User: A phenylalanine with a proline beside it stands out on the surface of this bacterial carboxymuconolactone decarboxylase, and a nanobody has been posed against it. Residues are numbered straight along each chain as shown.
Target sequence: MRAYEALGEATQQAGPLDAKTRALAKLGIAVGAWREGAVHSHTRRALDAGCSPDEIRHVVLLATTTLGFPSMMAALTWVEDVLQKK
Starting nanobody sequence: QVQLQESGGGLVQAGGSLRLSCAASGRTSSIYLMGWFRQAPGKEREFVATILIRYDLTYYTDSVKGRFTISRDNAKNTVYLQMNSLKPDDTAVYYCAAALKLSPSMDLAKWFDYWGQGTQVTVSS

Modelled complex:
Amino acid sequence: MRAYEALGEATQQAGPLDAKTRALAKLGIAVGAWREGAVHSHTRRALDAGCSPDEIRHVVLLATTTLGFPSMMAALTWVEDVLQKK
Amino acid sequence: QVQLQESGGGLVQAGGSLRLSCAASGRTSSIYLMGWFRQAPGKEREFVATILIRYDLTYYTDSVKGRFTISRDNAKNTVYLQMNSLKPDDTAVYYCAAALKLSPSMDLAKWFDYWGQGTQVTVSS
């Protein structure tokens, strides 16, 4: 049996939201904060959590009525900066 | 790589309606945005409306909201501007524009790489 305490099940359990949902929510917060670097970073984290490019784009589109269309479009370019890099 | 041809302009009395058409040819499957701009004599060209093609998401300048509707017909590679309740202030040359990629500019005109020749709309009082 592995030694514990320090290393055992220190893994934090997902709260009410699963990993994909949390990643998309944090991306939405980054879009709302209007910070290019944060949007780049959270796009990458969403991909790592298993989110599809279309799910990621949808988060940005949802910002239209909150940020306005021009600001949403700028955020979309920031997301595409990451999605179109391979 | 994209050619745009506007039609449907003309003379109309205030309160009337017109429908502009913009036919796209060339690499139309790559078009990301299409939109309409206008330029009145002695004024700078101004944004009117745009449609994000993949999602049919539309956006309008405030002065035309509720009166103008942008739409498209994918089968014909055509975008329309339905203009209702026209006012003399709507008199301008109307330009169709298209973009194949996004640009992070706050100047909306810089989003668009391809432009039509323009069609005149004149609204008499």
What does the nanobody place there?

Model: The target's Phe69 and Pro70 meet the binder's Tyr59 and Trp111, and Phe69 also touches Thr50 and Leu57. Nearby, the binder's Leu33, Leu52 and Leu102 reach the target's Met73, Tyr55 covers Leu61, and Arg54 forms a salt bridge with Asp54. The structures and the binding outcomes discussed here are all computational predictions, not measurements, so experiments could disagree.

User: The first trial puts glutamate in place of Thr50, leucine in place of Tyr59 and aspartate in place of Leu108. Thr50 touches the target's Phe69, Tyr59 touches Phe69 and Pro70, and Leu108 touches Pro70. What happens?

Model: The trio is expected to reduce affinity greatly, so the start remains the running best. The model finds no reliable arrangement, leaving no new contacts to read. Two acidic side chains facing a greasy patch are a likely problem, though the three mutations can't be separated.

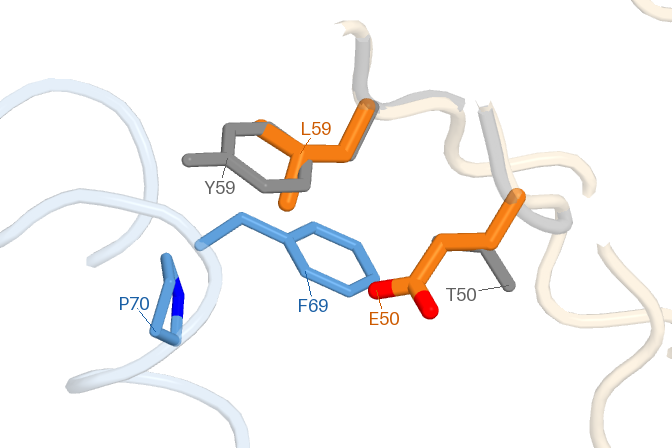
Leucine in place of Tyr59 and glutamate in place of Thr50 (new side chains orange, old ones gray), laid onto the earlier pose near the target's Phe69 and Pro70 (blue). The close-ups each come from a single predicted structure, whose polar contacts are dashed; a bond that most other predictions lack is treated as absent in the text.

User: Next, glutamate in place of Arg54, methionine in place of Tyr55 and isoleucine in place of Trp111. Arg54 pairs with the target's Asp54 but sits near the like-charged Arg57; Tyr55 touches Leu61; Trp111 covers Phe69, Pro70 and Met73.

Model: This trial, too, is expected to reduce affinity greatly, and the running best stands. The complex can't be placed with confidence. Glutamate would probably repel Asp54, while two aromatic side chains vanish at the same time, so blame stays shared.

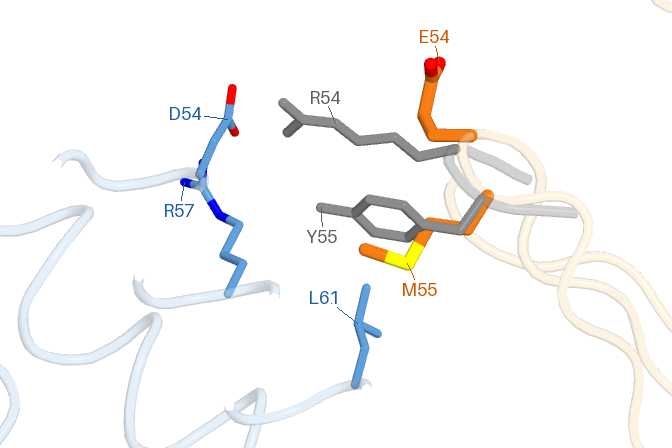
Methionine in place of Tyr55 and glutamate in place of Arg54, laid onto the earlier pose near the target's Asp54, Arg57 and Leu61.

User: What about arginine in place of Thr50, which touches the target's Phe69, with phenylalanine in place of Tyr55, which touches Leu61?

Model: A large drop in affinity is expected, and the running best is unchanged. Again the modelled pose is too uncertain to give contacts. A charge set against Phe69 may hurt, but the loss of tyrosine's hydroxyl could also contribute.

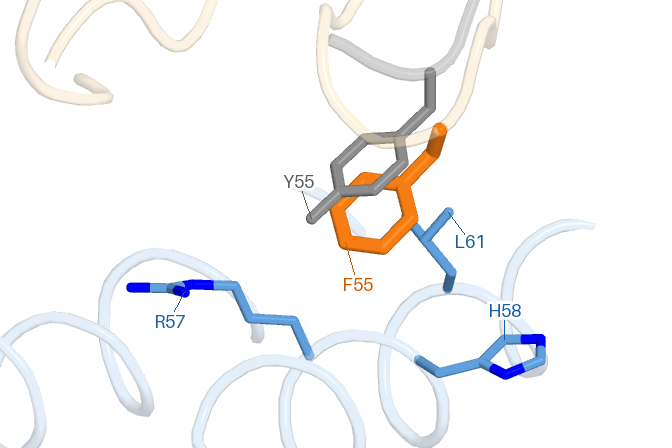
Phenylalanine in place of Tyr55, near the target's Arg57, His58 and Leu61.

User: Now tyrosine in place of Leu102 and alanine in place of Pro104. Leu102 touches the target's Met73, Leu76 and Thr77; Pro104 touches Thr77.

Model: The pair is expected to enhance affinity, and it becomes the running best. Tyr102 contacts Leu76, Thr77 and Glu80, while Ala104 contacts Ala74 and Thr77. The binder's Ser103 gains a backbone hydrogen bond to Thr77, and Met106 now meets Trp34 and Pro70. Tyrosine's larger, partly polar side chain plausibly suits this mixed surface.

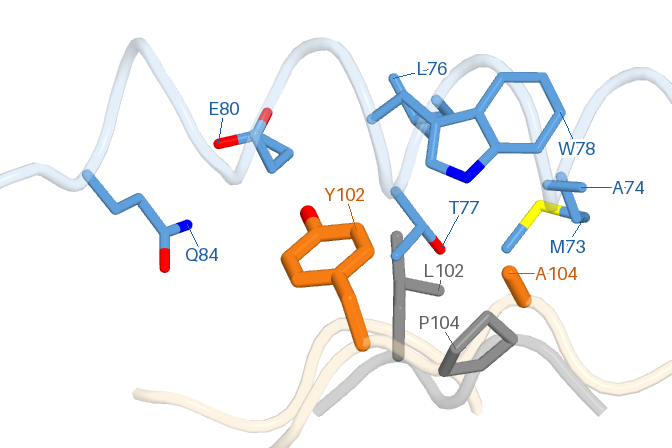
Tyrosine in place of Leu102 and alanine in place of Pro104, near the target's Leu76, Thr77, Ala74 and Glu80.

User: On that background, tyrosine replaces Leu33, glutamine replaces Arg54 and threonine replaces Tyr102. Leu33 touches the target's Met73, Arg54 holds the salt bridge to Asp54, and Tyr102 touches Leu76, Thr77 and Glu80.

Model: This one is expected to reduce affinity, though less drastically than the earlier losing trials; the running best stays. Tyr33 still meets Met73, and Thr102 touches Met73, Leu76 and Thr77, with a hydrogen bond to Thr77. The binder's Tyr32 even gains a hydrogen bond to Glu80. But Gln54 has no lasting contact, and losing the salt bridge is a likely cost.

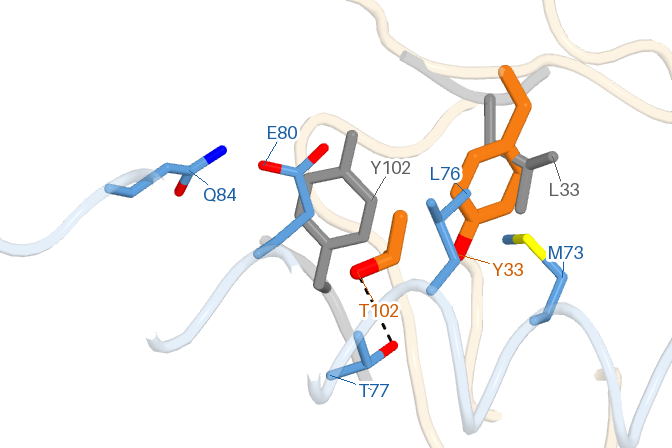
Threonine in place of Tyr102 and tyrosine in place of Leu33, near the target's Met73, Leu76, Thr77 and Glu80.

User: Then histidine in place of Leu57, threonine in place of Met106 and glutamine in place of Trp111. Leu57 touches the target's Phe69, Met106 touches Trp34 and Pro70, and Trp111 covers Phe69, Pro70 and Met73.

Model: Affinity is expected to be greatly reduced, so nothing carries forward. No dependable pose emerges. All three mutations put more polar side chains against mostly greasy target residues, which probably costs packing.

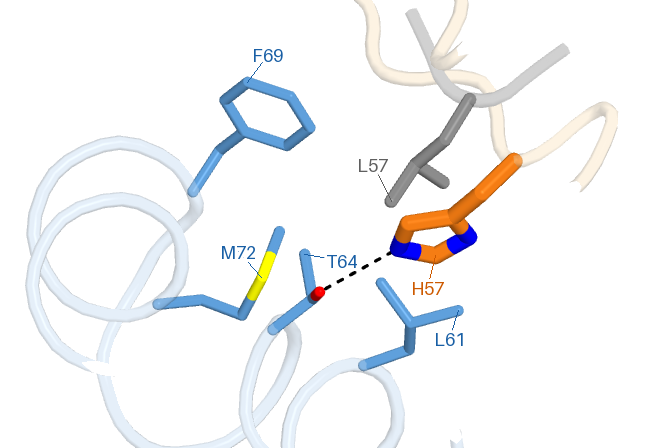
Histidine in place of Leu57, near the target's Leu61, Thr64, Phe69 and Met72.

User: How about histidine in place of Tyr59, leucine in place of Ala104 and tyrosine in place of Met106? Tyr59 touches the target's Phe69 and Pro70, Ala104 touches Ala74 and Thr77, and Met106 touches Trp34 and Pro70.

Model: The combination is expected to reduce affinity greatly, and the running best holds. The prediction no longer settles on one placement. Leucine is bulkier than alanine and may crowd its site, but the cause can't be pinned on one mutation.

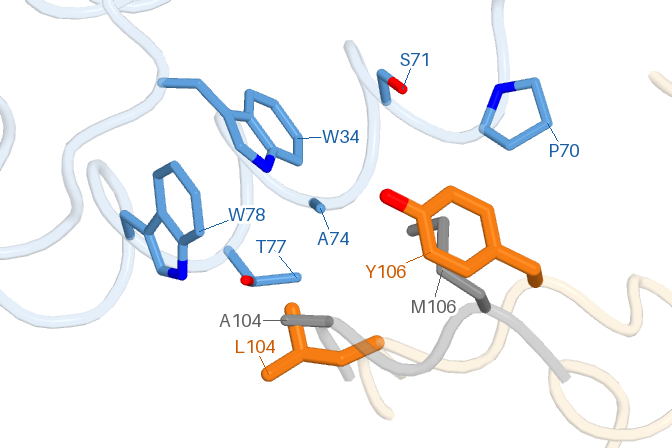
Leucine in place of Ala104 and tyrosine in place of Met106, near the target's Trp34, Pro70, Ala74 and Thr77.

User: The next trial is phenylalanine in place of Leu52, which touches the target's Met73, and isoleucine in place of Leu57, which touches Phe69.

Model: Together they are expected to reduce affinity greatly; the running best is kept. The pose is unreliable, so contacts don't explain why. Both newcomers are still greasy, so polarity isn't the issue; phenylalanine's extra bulk may not fit this background.

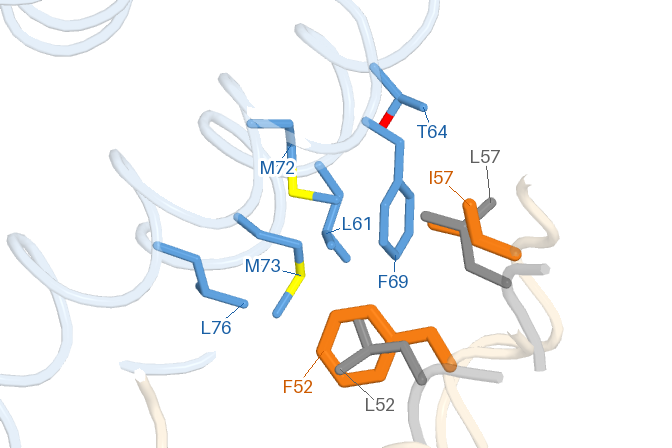
Phenylalanine in place of Leu52 and isoleucine in place of Leu57, near the target's Leu61, Phe69, Met72 and Met73.

User: Isoleucine in place of Leu57 comes again, now with leucine in place of Tyr102 and proline in place of Ala104. Leu57 touches the target's Phe69, Tyr102 touches Leu76, Thr77 and Glu80, and Ala104 touches Ala74 and Thr77.

Model: This is expected to leave affinity about the same, so the running best isn't replaced. Ile57 touches Leu61 as well as Phe69, and Leu102 and Pro104 keep the contacts of the residues they replace. Since two of the mutations restore the starting residues, this is the starting design plus Ile57. Isoleucine there seems to offset the loss of Tyr102 and Ala104, perhaps through its added contact.

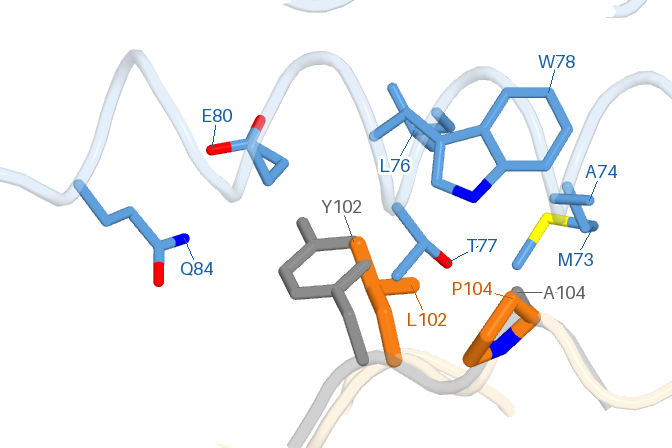
Leucine in place of Tyr102 and proline in place of Ala104, near the target's Ala74, Leu76, Thr77 and Glu80.

User: Consider glycine in place of Leu52, phenylalanine in place of Tyr59 and lysine in place of Tyr102. Leu52 touches the target's Met73, Tyr59 touches Phe69 and Pro70, and Tyr102 touches Leu76, Thr77 and Glu80.

Model: A large reduction in affinity is expected, with no change to the running best. The model can't place the complex convincingly. Glycine has no side chain to offer Met73, a probable loss, though the other mutations may matter too.

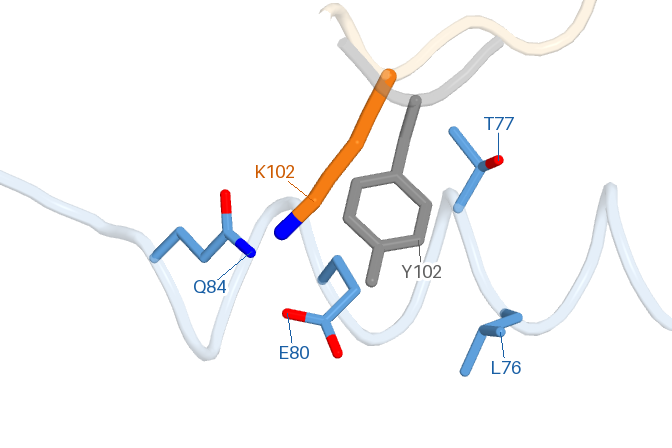
Lysine in place of Tyr102, laid onto the earlier pose near the target's Leu76, Thr77, Glu80 and Gln84.

User: And serine in place of Tyr32, serine in place of Thr50 and arginine in place of Tyr102? Tyr32 touches the target's Met73, Thr50 touches Phe69, and Tyr102 touches Leu76, Thr77 and Glu80.

Model: These mutations are expected to reduce affinity greatly, and the running best survives. No trustworthy contacts remain. Replacing two tyrosines removes aromatic surface, a reasonable suspect, but the trial doesn't isolate it.

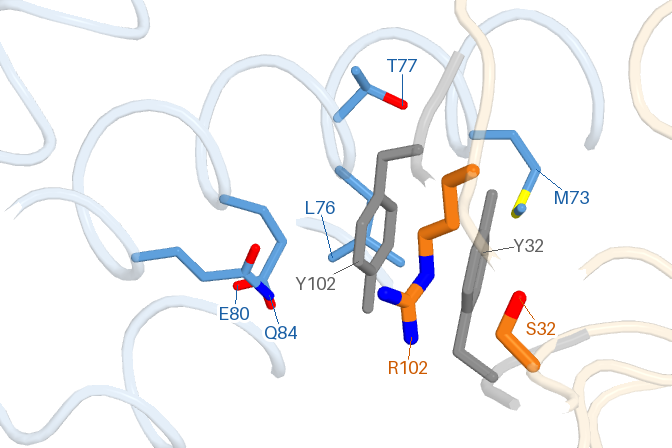
Arginine in place of Tyr102 and serine in place of Tyr32, near the target's Met73, Leu76, Thr77 and Glu80.

User: Next come leucine in place of Tyr59, asparagine in place of Ala104 and glycine in place of Trp111. Tyr59 touches the target's Phe69 and Pro70, Ala104 touches Ala74 and Thr77, and Trp111 covers Phe69, Pro70 and Met73.

Model: Affinity is expected to fall greatly, leaving the running best in place. The binding pose is again unresolved. Two aromatic side chains disappear from around Phe69 and Pro70, which likely strips away packing.

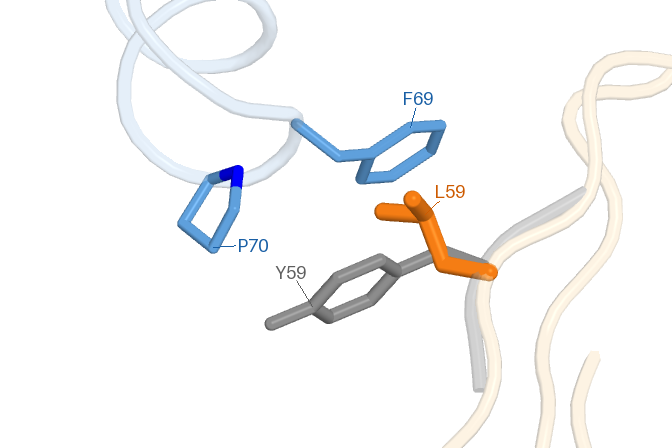
Leucine in place of Tyr59, laid onto the earlier pose near the target's Phe69 and Pro70.

User: What of histidine in place of Tyr55, isoleucine in place of Tyr102 and asparagine in place of Ala104? Tyr55 touches the target's Leu61, Tyr102 touches Leu76, Thr77 and Glu80, and Ala104 touches Ala74 and Thr77.

Model: The set is expected to reduce affinity greatly; the running best remains. With no firm pose, the contacts can't say which mutation matters. Histidine is more polar than tyrosine and may suit Leu61 less well.

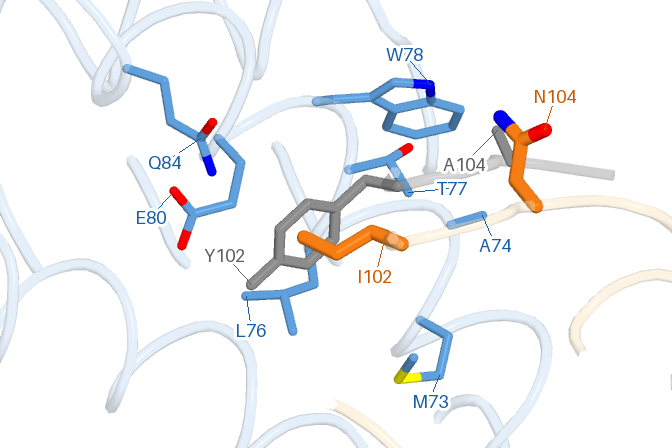
Isoleucine in place of Tyr102 and asparagine in place of Ala104, near the target's Ala74, Leu76, Thr77 and Glu80.

User: Now valine in place of Leu52, isoleucine in place of Thr58 and tryptophan in place of Tyr102. Leu52 touches the target's Met73, Thr58 only grazes Phe69, and Tyr102 touches Leu76, Thr77 and Glu80.

Model: They are expected to reduce affinity greatly, so the running best is retained. The model offers no stable interface to inspect. Valine is smaller than leucine and may reach Met73 less well, but that is only one of three candidates.

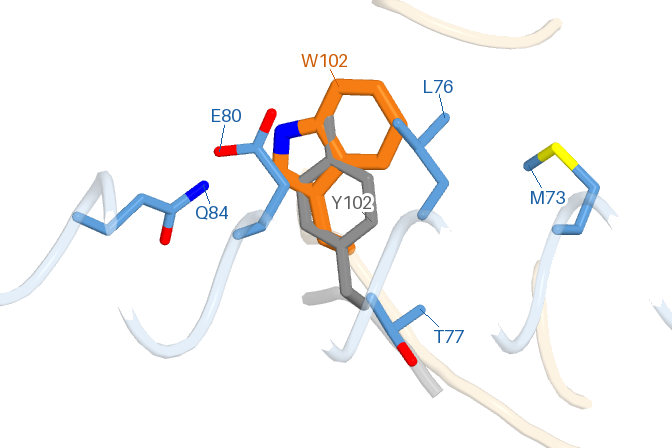
Tryptophan in place of Tyr102, near the target's Met73, Leu76, Thr77 and Glu80.

User: Leucine in place of Tyr102 and proline in place of Ala104 return, this time with leucine in place of Trp111. Tyr102 touches the target's Leu76, Thr77 and Glu80, Ala104 touches Ala74 and Thr77, and Trp111 covers Phe69, Pro70 and Met73.

Model: Here affinity is expected to be greatly reduced, and the running best stays. Leu102 touches Met73 and Thr77, and Pro104 touches Ala74 and Trp78, but Leu111 holds nothing steadily. Tyr59 loses Pro70, and Ser103 loses its backbone hydrogen bond to Thr77. This is the starting design with only Trp111 changed, and it falls further behind than the start did. That points to Trp111 itself, whose broad aromatic surface leucine probably can't replace.

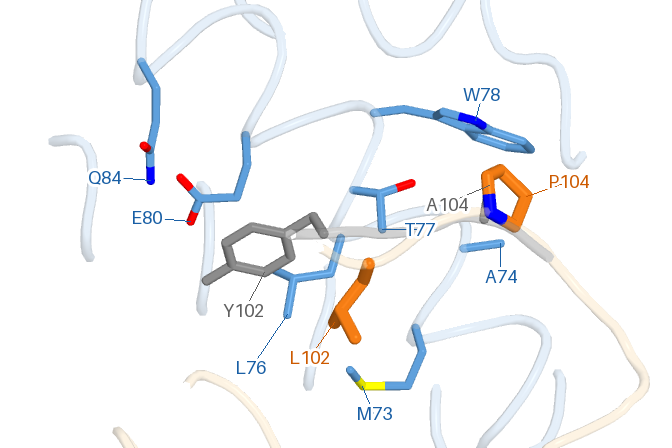
Leucine in place of Tyr102 and proline in place of Ala104, near the target's Met73, Ala74, Thr77 and Trp78.

User: Then phenylalanine in place of Leu52, glutamate in place of Tyr102 and leucine in place of Met106. Leu52 touches the target's Met73, Tyr102 touches Leu76, Thr77 and Glu80, and Met106 touches Trp34 and Pro70.

Model: This trial is expected to reduce affinity greatly, and nothing is carried forward. The pose can't be trusted. A glutamate near the target's Glu80 would probably be repelled, though the other two mutations aren't cleared.

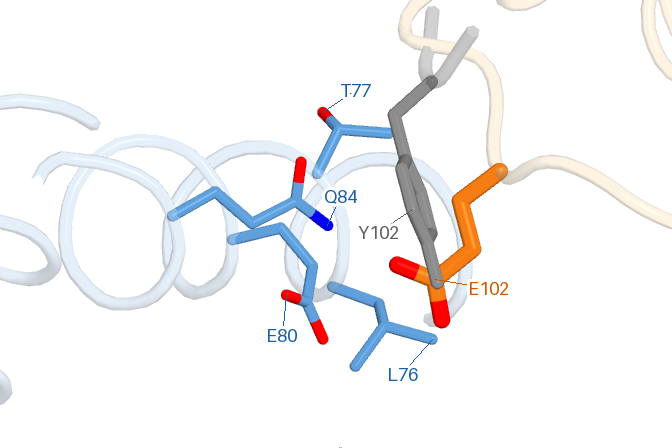
Glutamate in place of Tyr102, near the target's Leu76, Thr77, Glu80 and Gln84.

User: Try tryptophan in place of Tyr55, isoleucine in place of Leu57 and tryptophan in place of Tyr59. Tyr55 touches the target's Leu61, Leu57 touches Phe69, and Tyr59 touches Phe69 and Pro70.

Model: The trio is expected to enhance affinity and becomes the running best. Trp55 reaches Arg57 as well as Leu61, Ile57 touches Leu61 and Phe69, and Trp59 keeps Phe69 and Pro70. Larger aromatic surfaces probably help, though the gain belongs to the set.

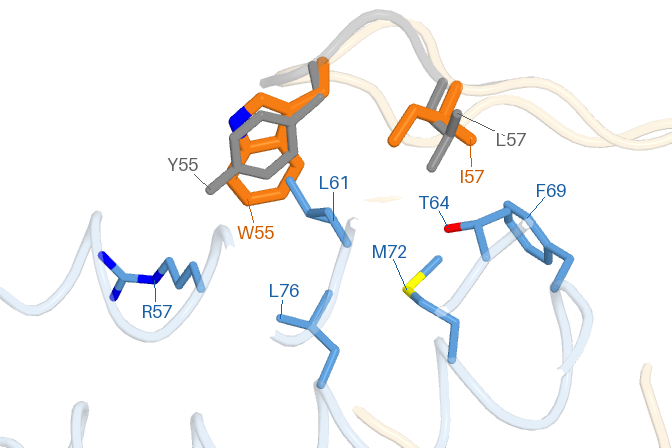
Isoleucine in place of Leu57 and tryptophan in place of Tyr55, near the target's Arg57, Leu61 and Phe69.

User: On this background, phenylalanine replaces Leu52, serine replaces Ile53 and proline replaces Leu108. Leu52 now touches the target's Met73 and Leu76; Ile53 and Leu108 have no lasting contact.

Model: The change is expected to enhance affinity, giving a new running best. Phe52 spreads over Leu61, Phe69, Met72, Met73 and Leu76, and Met106 adds Ser71. Ser53 and Pro108 still touch nothing steadily. Phenylalanine's broader greasy surface is the likeliest source of the gain, but the other two aren't ruled out.

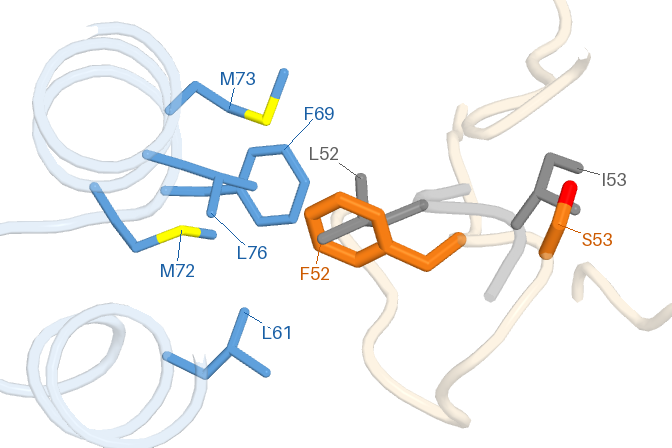
Phenylalanine in place of Leu52 and serine in place of Ile53, near the target's Leu61, Phe69, Met72, Met73 and Leu76.

User: Which design ends up best?

Model: That last one, which is predicted to bind far better than the start.
Best design sequence: QVQLQESGGGLVQAGGSLRLSCAASGRTSSIYLMGWFRQAPGKEREFVATIFSRWDITWYTDSVKGRFTISRDNAKNTVYLQMNSLKPDDTAVYYCAAALKYSASMDPAKWFDYWGQGTQVTVSS

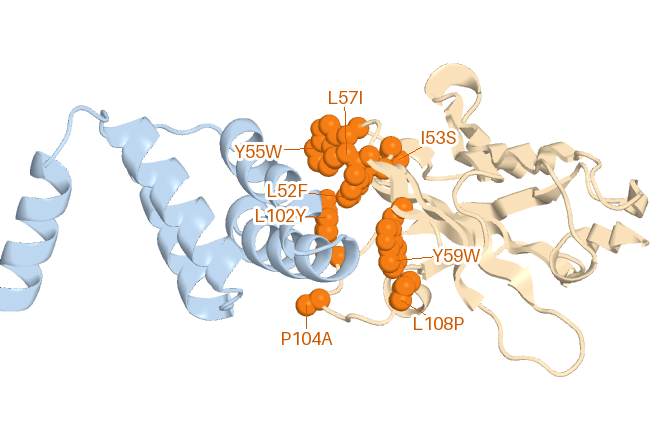
The whole final complex, with the target in pale blue, the binder in pale orange and the side chains that differ from the start as orange spheres.

User: So what does this target want from a binder?

Model: The predictions favor broad, greasy and mostly aromatic side chains around the target's Phe69, Pro70 and Met73. Trp111 is the clearest case: every replacement tried falls in a losing trial, and leucine comes close to isolating the effect. Tryptophan at 55 and 59 and isoleucine at 57 are favored as a set, and isoleucine also looks helpful on the starting design.

Position 52 depends on its surroundings. Phenylalanine sits in two losing sets, then in a winning one once Trp55, Ile57 and Trp59 are present together. Glycine and valine appear only in losing sets.

Near the target's Thr77 and Glu80, tyrosine at 102 with a small alanine at 104 is favored; leucine with proline is a close alternative when Ile57 is present. Avoid charge at 102, and leucine or asparagine at 104, though those warnings come from combined mutations. Keeping Met106 is also the safer choice.

Arg54 is worth keeping for its salt bridge with the target's Asp54, since both replacements sit in losing sets. At position 50, keep the small threonine and avoid charge beside Phe69, again with the caveat that no trial tests that position alone.